# Editing a two-helix minibinder against a DUF1877 family protein

The target was a DUF1877 family protein from Sinimarinibacterium.

Target sequence: MIGYDFRLHAGRSMLQGVEYVELQAGAFAQQYWKDDSRYVQASAFALIDRPLREASDYEDVHSTVTLAGEAVKRCCDAWRAAARRIEAGEVLTAVRALGVAHLPLIDGEIGLQAPQVIALLDGLADYFEQAAQTKSACTVVGL

Starting binder sequence: SIREKVREQKERIVRDLEKKLEKLERKFKEGKGITEEEFEEAKEKIDERIDRLEDRVEHFLKEQ

Structure prediction before any mutation:
Amino acid sequence: MIGYDFRLHAGRSMLQGVEYVELQAGAFAQQYWKDDSRYVQASAFALIDRPLREASDYEDVHSTVTLAGEAVKRCCDAWRAAARRIEAGEVLTAVRALGVAHLPLIDGEIGLQAPQVIALLDGLADYFEQAAQTKSACTVVGL
Amino acid sequence: SIREKVREQKERIVRDLEKKLEKLERKFKEGKGITEEEFEEAKEKIDERIDRLEDRVEHFLKEQ
């Protein structure tokens, strides 16, 4: 069984290394690993990044992108919709919306960690919206 | 150990970035929409990313 860390980390103290995507409020100002950032394990983020790829120039976990306005809303709506489908037991539909390839092992992993995945999706949407409201944008800083 | 784990993570990230640069180099050599100047700019950006990764590794290990 492959272990994914689906937590949205609010600080660096609990990170188990450097393979984390960083989320920053505001436009990218050439700063890394800021105090008010959020972090997601890169391998876990890759399983749920389709809304970001559809809303921006994001290609993979090495991409750095900034989203604002309607792009933030579209991405947040997609993450929240997927979270609601997982809550309803519609995991396969959610996985397709999140961009995870249809692999039985990965589908099972998301189902087994459903509470953690739901919390991550909602937390990402909350962070993106708060960042857009307070700093006009949200930046995803890749590896 | 945590030092060994982080070193392995760094090496993996660097390899992935180098693969991206190799793909761009092939596009440049095959004339598929990338100029020599665009390729050199991408190389400089990847070098910067690697420098920042080294800074992140150093910072992380200091906090351990």
């Amino acid at each position: 069984m492959i272990g994914y860390d689906f937590r949205l980390h609010a600080g660096r103290s609990m990170l188990q290394g450097v393979e984390y995507v960083e989320l920053q409020a505001g436009a990218f100002a050439q700063q890394y690993w800021k105090d008010d950032s959020r972090y997601v394990q890169a391998s876990a983020f890759a399983l749920i990044d389709r809304p970001l790829r559809e809303a921006s120039d994001y290609e993979d976990v090495h991409s750095t992108v900034t989203l604002a306005g309607e792009a933030v809303k579209r991405c947040c709506d997609a993450w929240r919709a997927a979270a609601r489908r997982i809550e309803a037991g519609e995991v396969l539909t959610a996985v397709r919306a999140l961009g995870v390839a249809h692999l039985p092992l990965i589908d099972g992993e998301i189902g087994l960690q459903a509470p953690q995945v739901i919390a991550l999706l909602d937390g990402l949407a909350d962070y993106f919206e708060q960042a857009a409201q307070t700093k006009s944008a949200c930046t995803v800083v890749g590896l | 150990s945590i030092r060994e784990k982080v070193r392995e993570q760094k090496e993996r990230i660097v390899r992935d970035l180098e693969k991206k640069l190799e793909k761009l180099e092939r596009k440049f050599k095959e004339g598929k929409g990338i100029t020599e100047e665009e390729f050199e700019e991408a190389k400089e950006k990847i070098d910067e990313r690697i420098d920042r990764l080294e800074d992140r590794v150093e910072h992380f290990l200091k906090e351990q």

All structures and binding changes described here were predicted by computation, and none was observed in an experiment.

## Helix 2 and the target loops

E48K + E63L was predicted to boost binding greatly, and this design became the parent sequence. On helix 2, binder E63 had formed a salt bridge with target R12, whereas L63 lay against both target R12 and W33, plausibly covering their nonpolar surfaces. Binder K48 made no stable contact, but nearby K45 and R49 gained salt bridges to target E59. Either edit could have driven the gain.

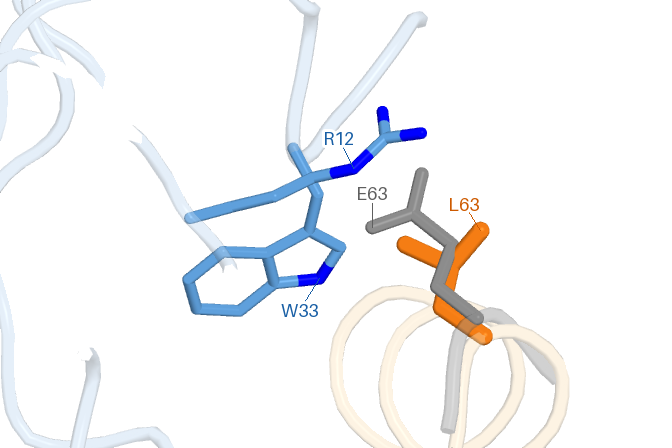
E63L beside target R12 and W33, with the old binder overlaid on the new pose, the old side chain gray, the new one orange and target residues blue. Each close-up shows one of several predicted models, with close polar atoms joined by dashes; the discussion ignores those that don't recur across predictions.

K5E + Q9N + L17V left predicted affinity about unchanged and was not kept. On helix 1, Q9 had hydrogen-bonded to the backbone of target Q16 and V18. The shorter N9 preserved the V18 bond and added one to target E19, while binder V17 still rested against target H62.

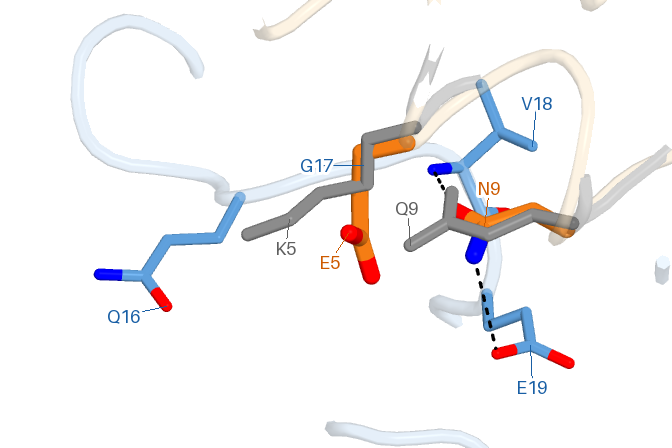
Q9N and K5E near target Q16, G17, V18 and E19.

L17F + R52A + F60Q scored far below the parent sequence. Binder residue 17 moved from target H62 to L143. Binder Q60 kept the contacts of F60 with target G17, V18 and W33 and added a backbone hydrogen bond, but an amide may have been a poor substitute for a ring on this largely nonpolar patch.

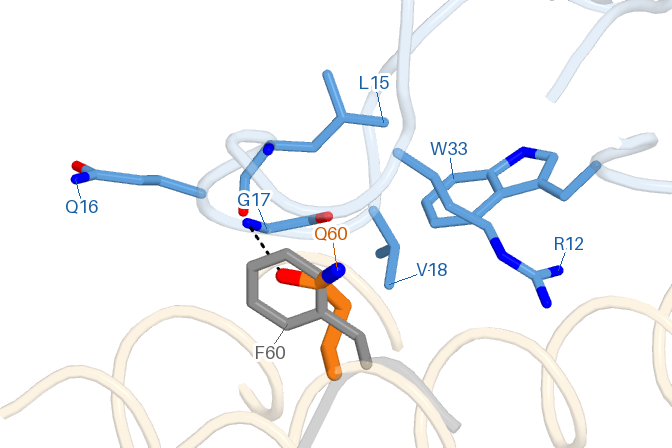
F60Q among target G17, V18 and W33, with the old binder overlaid on the new pose.

With K5Y + L17R + R52N, predicted affinity decreased sharply. Binder positions 5 and 52 only grazed the target before and after. Binder R17 exchanged packing on target H62 for hydrogen bonds to H62 and the L143 backbone, while binder D16 and R49 lost polar contacts to the target's D60–S63 loop. The long, charged side chain may have unsettled its neighbors.

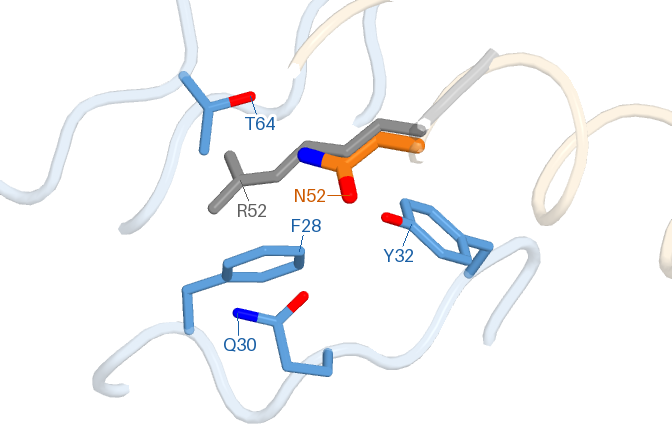
R52N near target F28, Q30, Y32 and T64.

## Around target V18, Y20 and W33

I2Q + K45Y + R56V was predicted to diminish binding greatly. On helix 2, R56 had lain along target Y32, W33 and L143 and hydrogen-bonded to the backbone of target V18 and Y20. Valine retained some packing but had no side-chain donor for those bonds. Binder positions 45 and 49 also lost their salt bridges to target E59, a second possible cause.

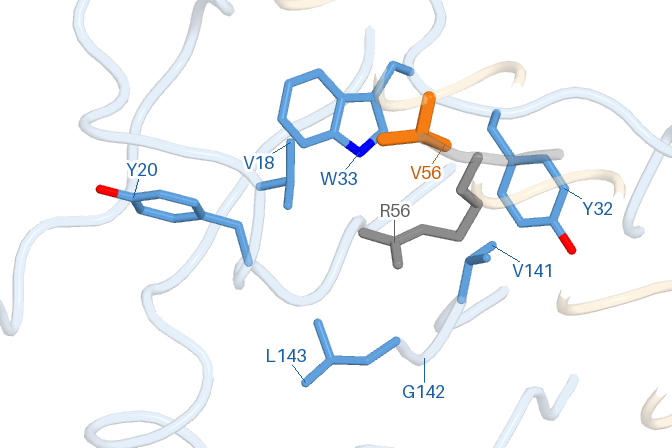
R56V among target V18, Y20, Y32, W33 and L143.

R12N + K20S + L53F scored level with the parent sequence, which stayed in place. Binder R12 gave up its salt bridge to target E19, and binder F53 reached target V18 and L143, where leucine had only brushed L143. Either the bridge mattered little or the new packing offset its loss.

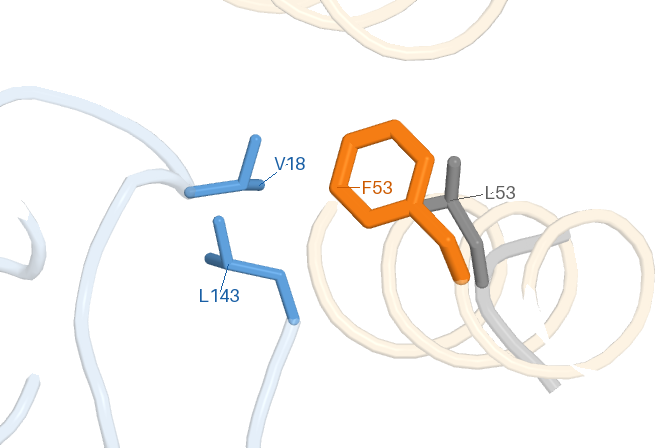
L53F beside target V18 and L143.

For K5H + R12Y + R56S, predicted affinity decreased steeply. Binder S56 still contacted target Y32 and W33 but no longer reached the V18 and Y20 backbone. The salt bridge from binder position 12 also disappeared, but the previous design had tolerated that, making position 56 the likelier cause.

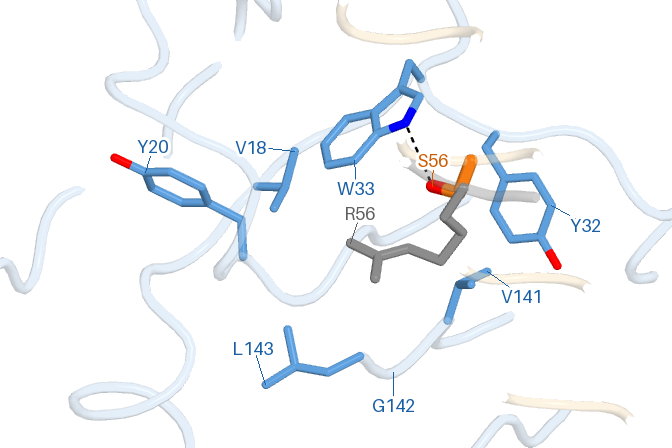
R56S with target V18, Y20, Y32 and W33.

Q9I + L17K scored far below the parent sequence. Binder I9 still touched target V18 and E19, but its hydrocarbon side chain could not make glutamine's bonds to the target backbone. Binder K17 lost the contact with target H62, as did binder D16, so helix 1 had given up interactions in two places.

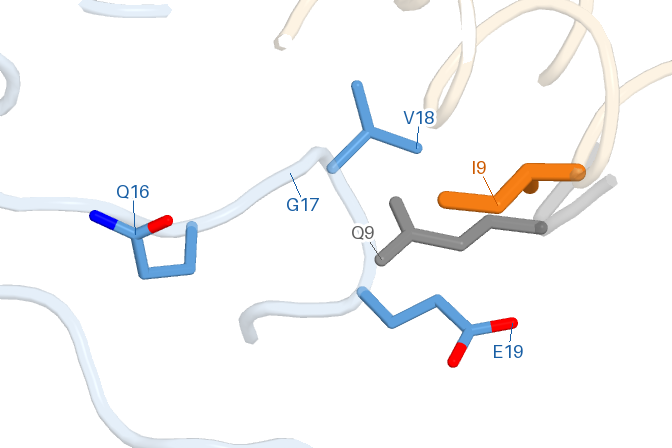
Q9I against the target loop from Q16 to E19.

L17Q + R56F + F60S was predicted to diminish binding severely. The binder could not be placed reliably, so its new contacts were unknown. The replaced side chains had supplied packing on target H62, V18 and W33 and the bonds to the target V18 and Y20 backbone.

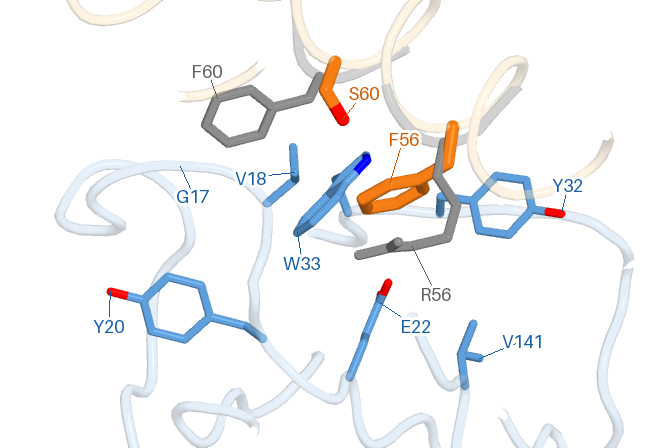
R56F and F60S overlaid on the parent sequence's pose, near target V18, Y20, Y32 and W33.

## The target's Q16–E19 loop and the interface rim

Q9H + I13L + H59Y scored below the parent sequence. Binder H9 touched only target E19, without glutamine's backbone bonds, and binder residue 13 shifted from target L143 to E19. Binder Y59 settled against target Y32, which histidine had only skimmed, but this apparently did not compensate.

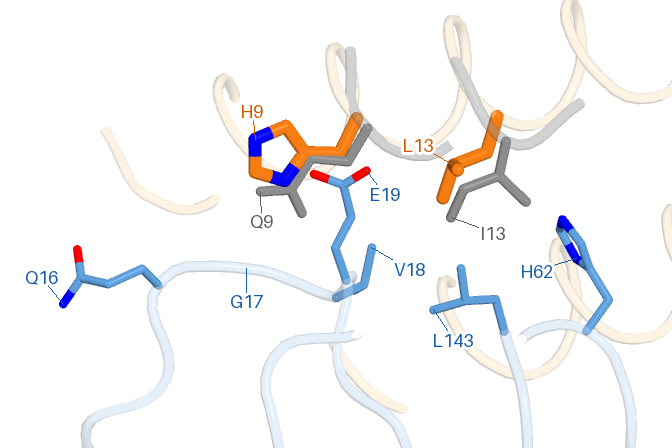
Q9H and I13L near target Q16, V18, E19 and L143.

E54R + H59N made no appreciable difference to predicted affinity and was not carried forward. Binder position 54 had no stable target contact with either charge, and position 59 remained at the fringe of target Y32 and W33. Such peripheral sites often tolerate substitution.

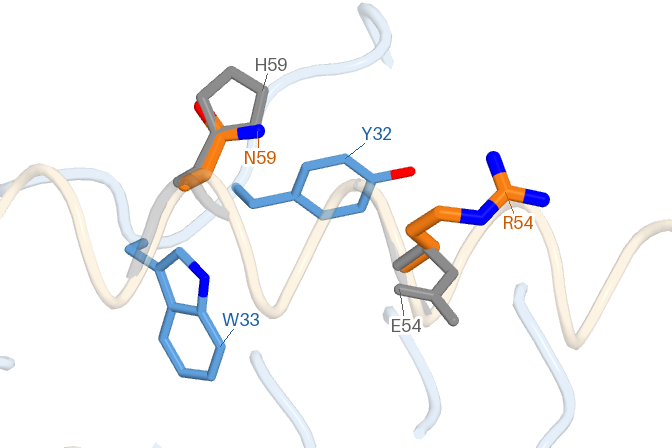
H59N and E54R, shown with target Y32 and W33.

With L17T + L53F + F60L, predicted affinity decreased. Binder T17 scarcely reached target H62, and binder L60 kept target V18 and W33 but lost G17. L53F made the same contacts as in an earlier neutral design, which pointed toward the smaller side chains at 17 and 60 as the cause.

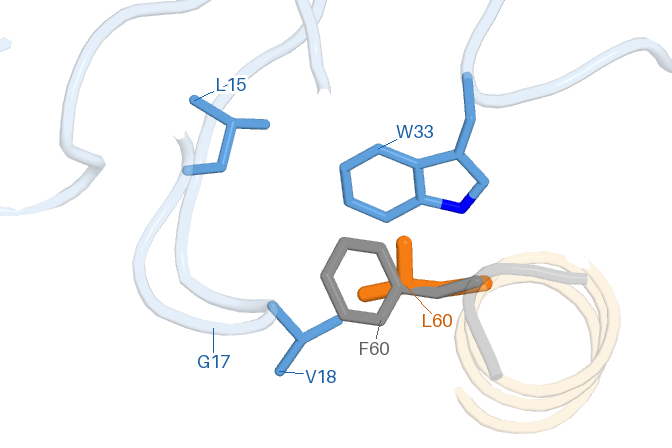
F60L beside target L15, G17, V18 and W33.

K5N + Q9R was predicted to diminish binding. Binder position 5 lost only a marginal contact. Binder R9 formed a salt bridge with target E19 in place of glutamine's packing and backbone bonds, suggesting that a close fit to this loop was worth more than a complementary charge.

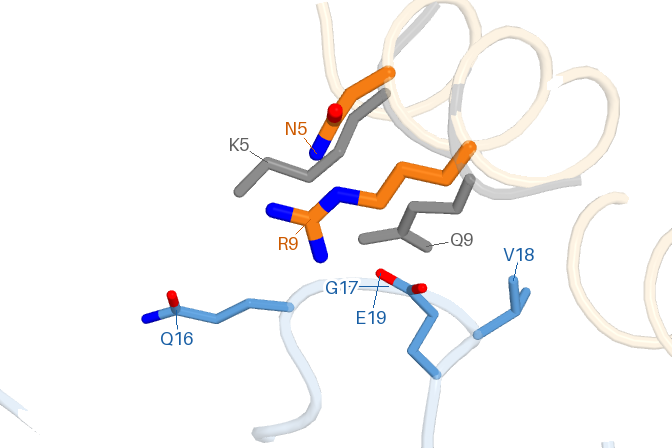
Q9R and K5N near target Q16, G17, V18 and E19.

K5L + R12A + R49H scored about the same as the parent sequence and was set aside. Binder R49 had bridged to target E59 and D60; histidine lost both bridges, stayed against target H62 and bonded to the target L143 backbone. Binder positions 12 and 45 lost their salt bridges too, so these charge pairs appeared replaceable.

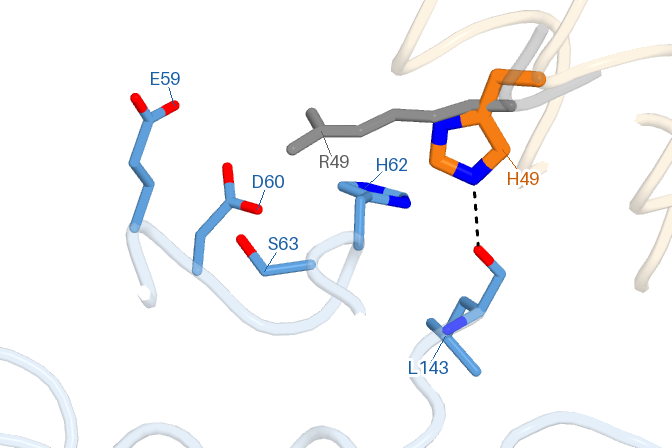
R49H among target E59, D60, H62, S63 and L143.

After I2M + Q9E + D16R, predicted affinity held steady, and the parent sequence was retained. Binder E9 kept a hydrogen bond to the target V18 backbone despite lying near the like charge of target E19. Binder residue 16 switched from target H62 to a salt bridge with E19, perhaps easing that repulsion, and binder M2 rested on target Q16.

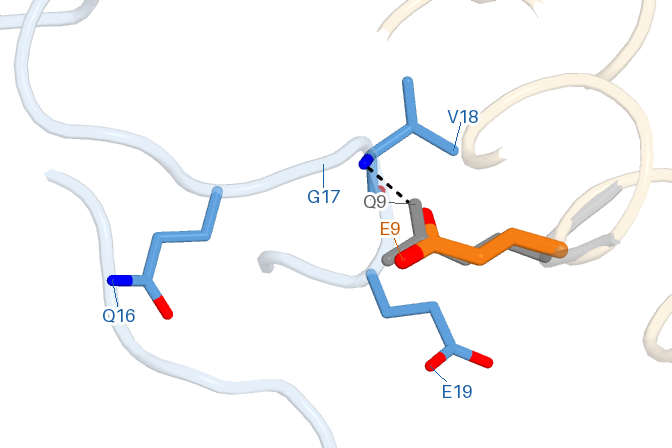
Q9E beside target Q16, G17, V18 and E19.

## Contacts with target Q16, H62 and L143

With I2M + R52N + L53S, predicted affinity increased, and this design became the parent sequence. Binder M2 lay against target Q16, which isoleucine had only grazed, and binder I13 gained contact with target E19. Binder positions 52 and 53 remained marginal, and binder R49 lost its bridge to target D60. Both gained contacts had also appeared in the preceding neutral design, so they did not fully explain the improvement.

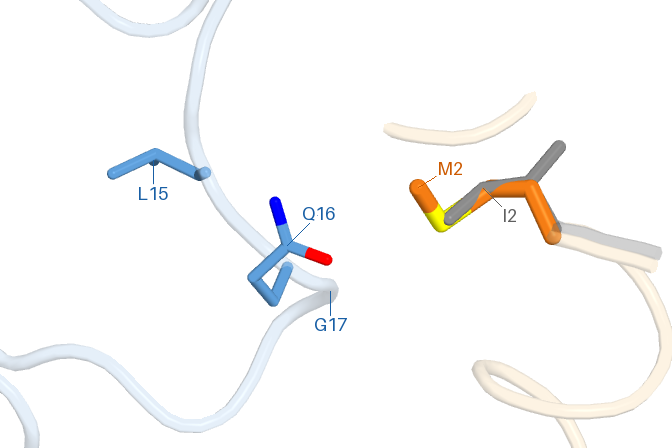
I2M near target L15, Q16 and G17.

Q9L + I13H + N52Y scored far below the new parent sequence, and no trustworthy bound structure emerged. Leucine could not have supplied the side-chain hydrogen bonds of binder Q9, and histidine put a polar ring where binder I13 had fitted against target E19 and L143. Either might have contributed.

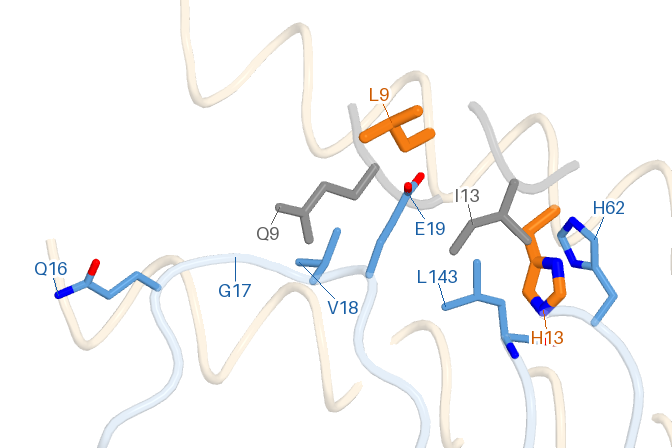
Q9L and I13H, shown with target Q16, V18, E19 and L143.

L17N + K20R + R56M was predicted to diminish binding. Binder R20 preserved the salt bridge to target D60, and binder N17 traded packing on target H62 for a hydrogen bond. Binder M56 kept arginine's packing partners but lost its bonds to the target V18 and Y20 backbone, again suggesting that packing alone was insufficient there.

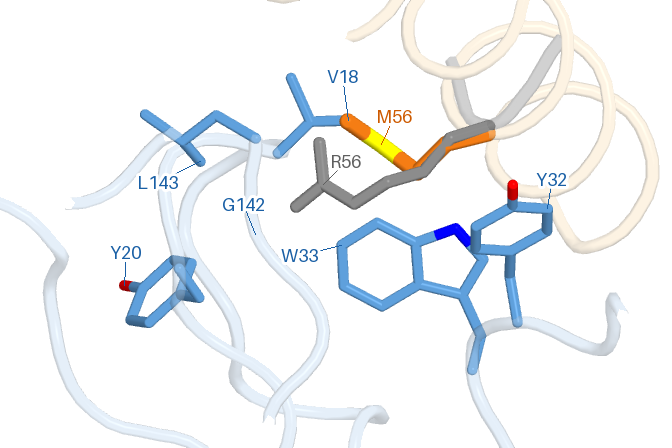
R56M among target V18, Y20, Y32, W33 and L143.

For V6M + I13V + V57W, predicted affinity decreased greatly. Binder M6 added contact with target G17, but binder V13 lost target E19, and binder W57 hardly met target V18, where valine had fitted. Several contacts with target Q16 also vanished, so the larger side chains may have displaced the binder from this loop.

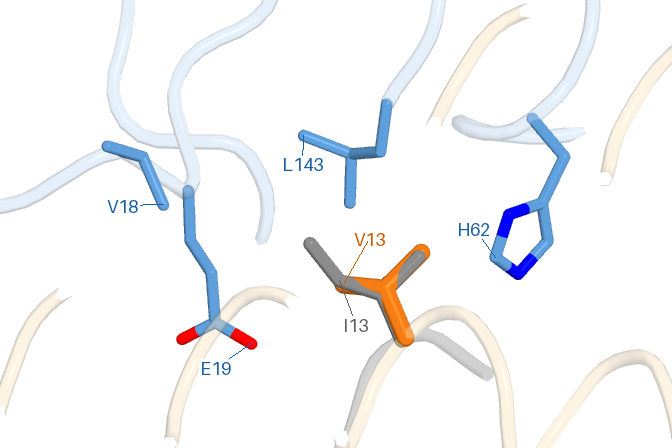
I13V near target V18, E19, H62 and L143.

## The whole interface

The best design overall carried I2M + E48K + R52N + L53S + E63L. It scored far above the starting sequence, and its interface was modelled with confidence.

Final binder sequence: SMREKVREQKERIVRDLEKKLEKLERKFKEGKGITEEEFEEAKEKIDKRIDNSEDRVEHFLKLQ

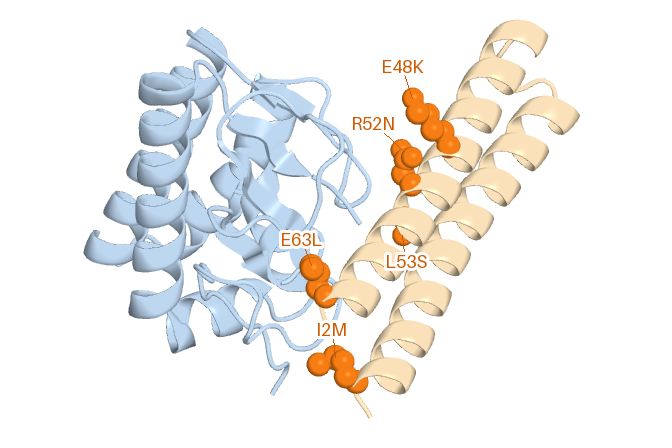
The final complex, with the target pale blue, the binder pale orange and side chains that differ from the start as orange spheres.

The predictions favored a binder that hydrogen-bonded to the target backbone from Q16 to Y20 and surrounded those bonds with snug packing. Because edits always came in groups, each positional preference was an inference. Binder position 56 favored arginine, with its long stem and hydrogen-bonding tip, and every design replacing it scored lower. Position 9 favored glutamine, with asparagine or glutamate tolerated where the bond to target V18 survived.

For packing, the predictions favored binder F60 and L63 against target W33, valines at binder 6 and 57 around target V18, binder I13 against target E19 and L143, and leucine or valine at binder 17 against target H62. Binder positions 5, 12 and 54 appeared more forgiving, as did several salt bridges. The predictions argued against trading the backbone bonds for hydrophobic contact or a charge pair, putting polar or aromatic residues at binder 17, shrinking binder F60, or crowding target V18 from binder positions 6 and 57.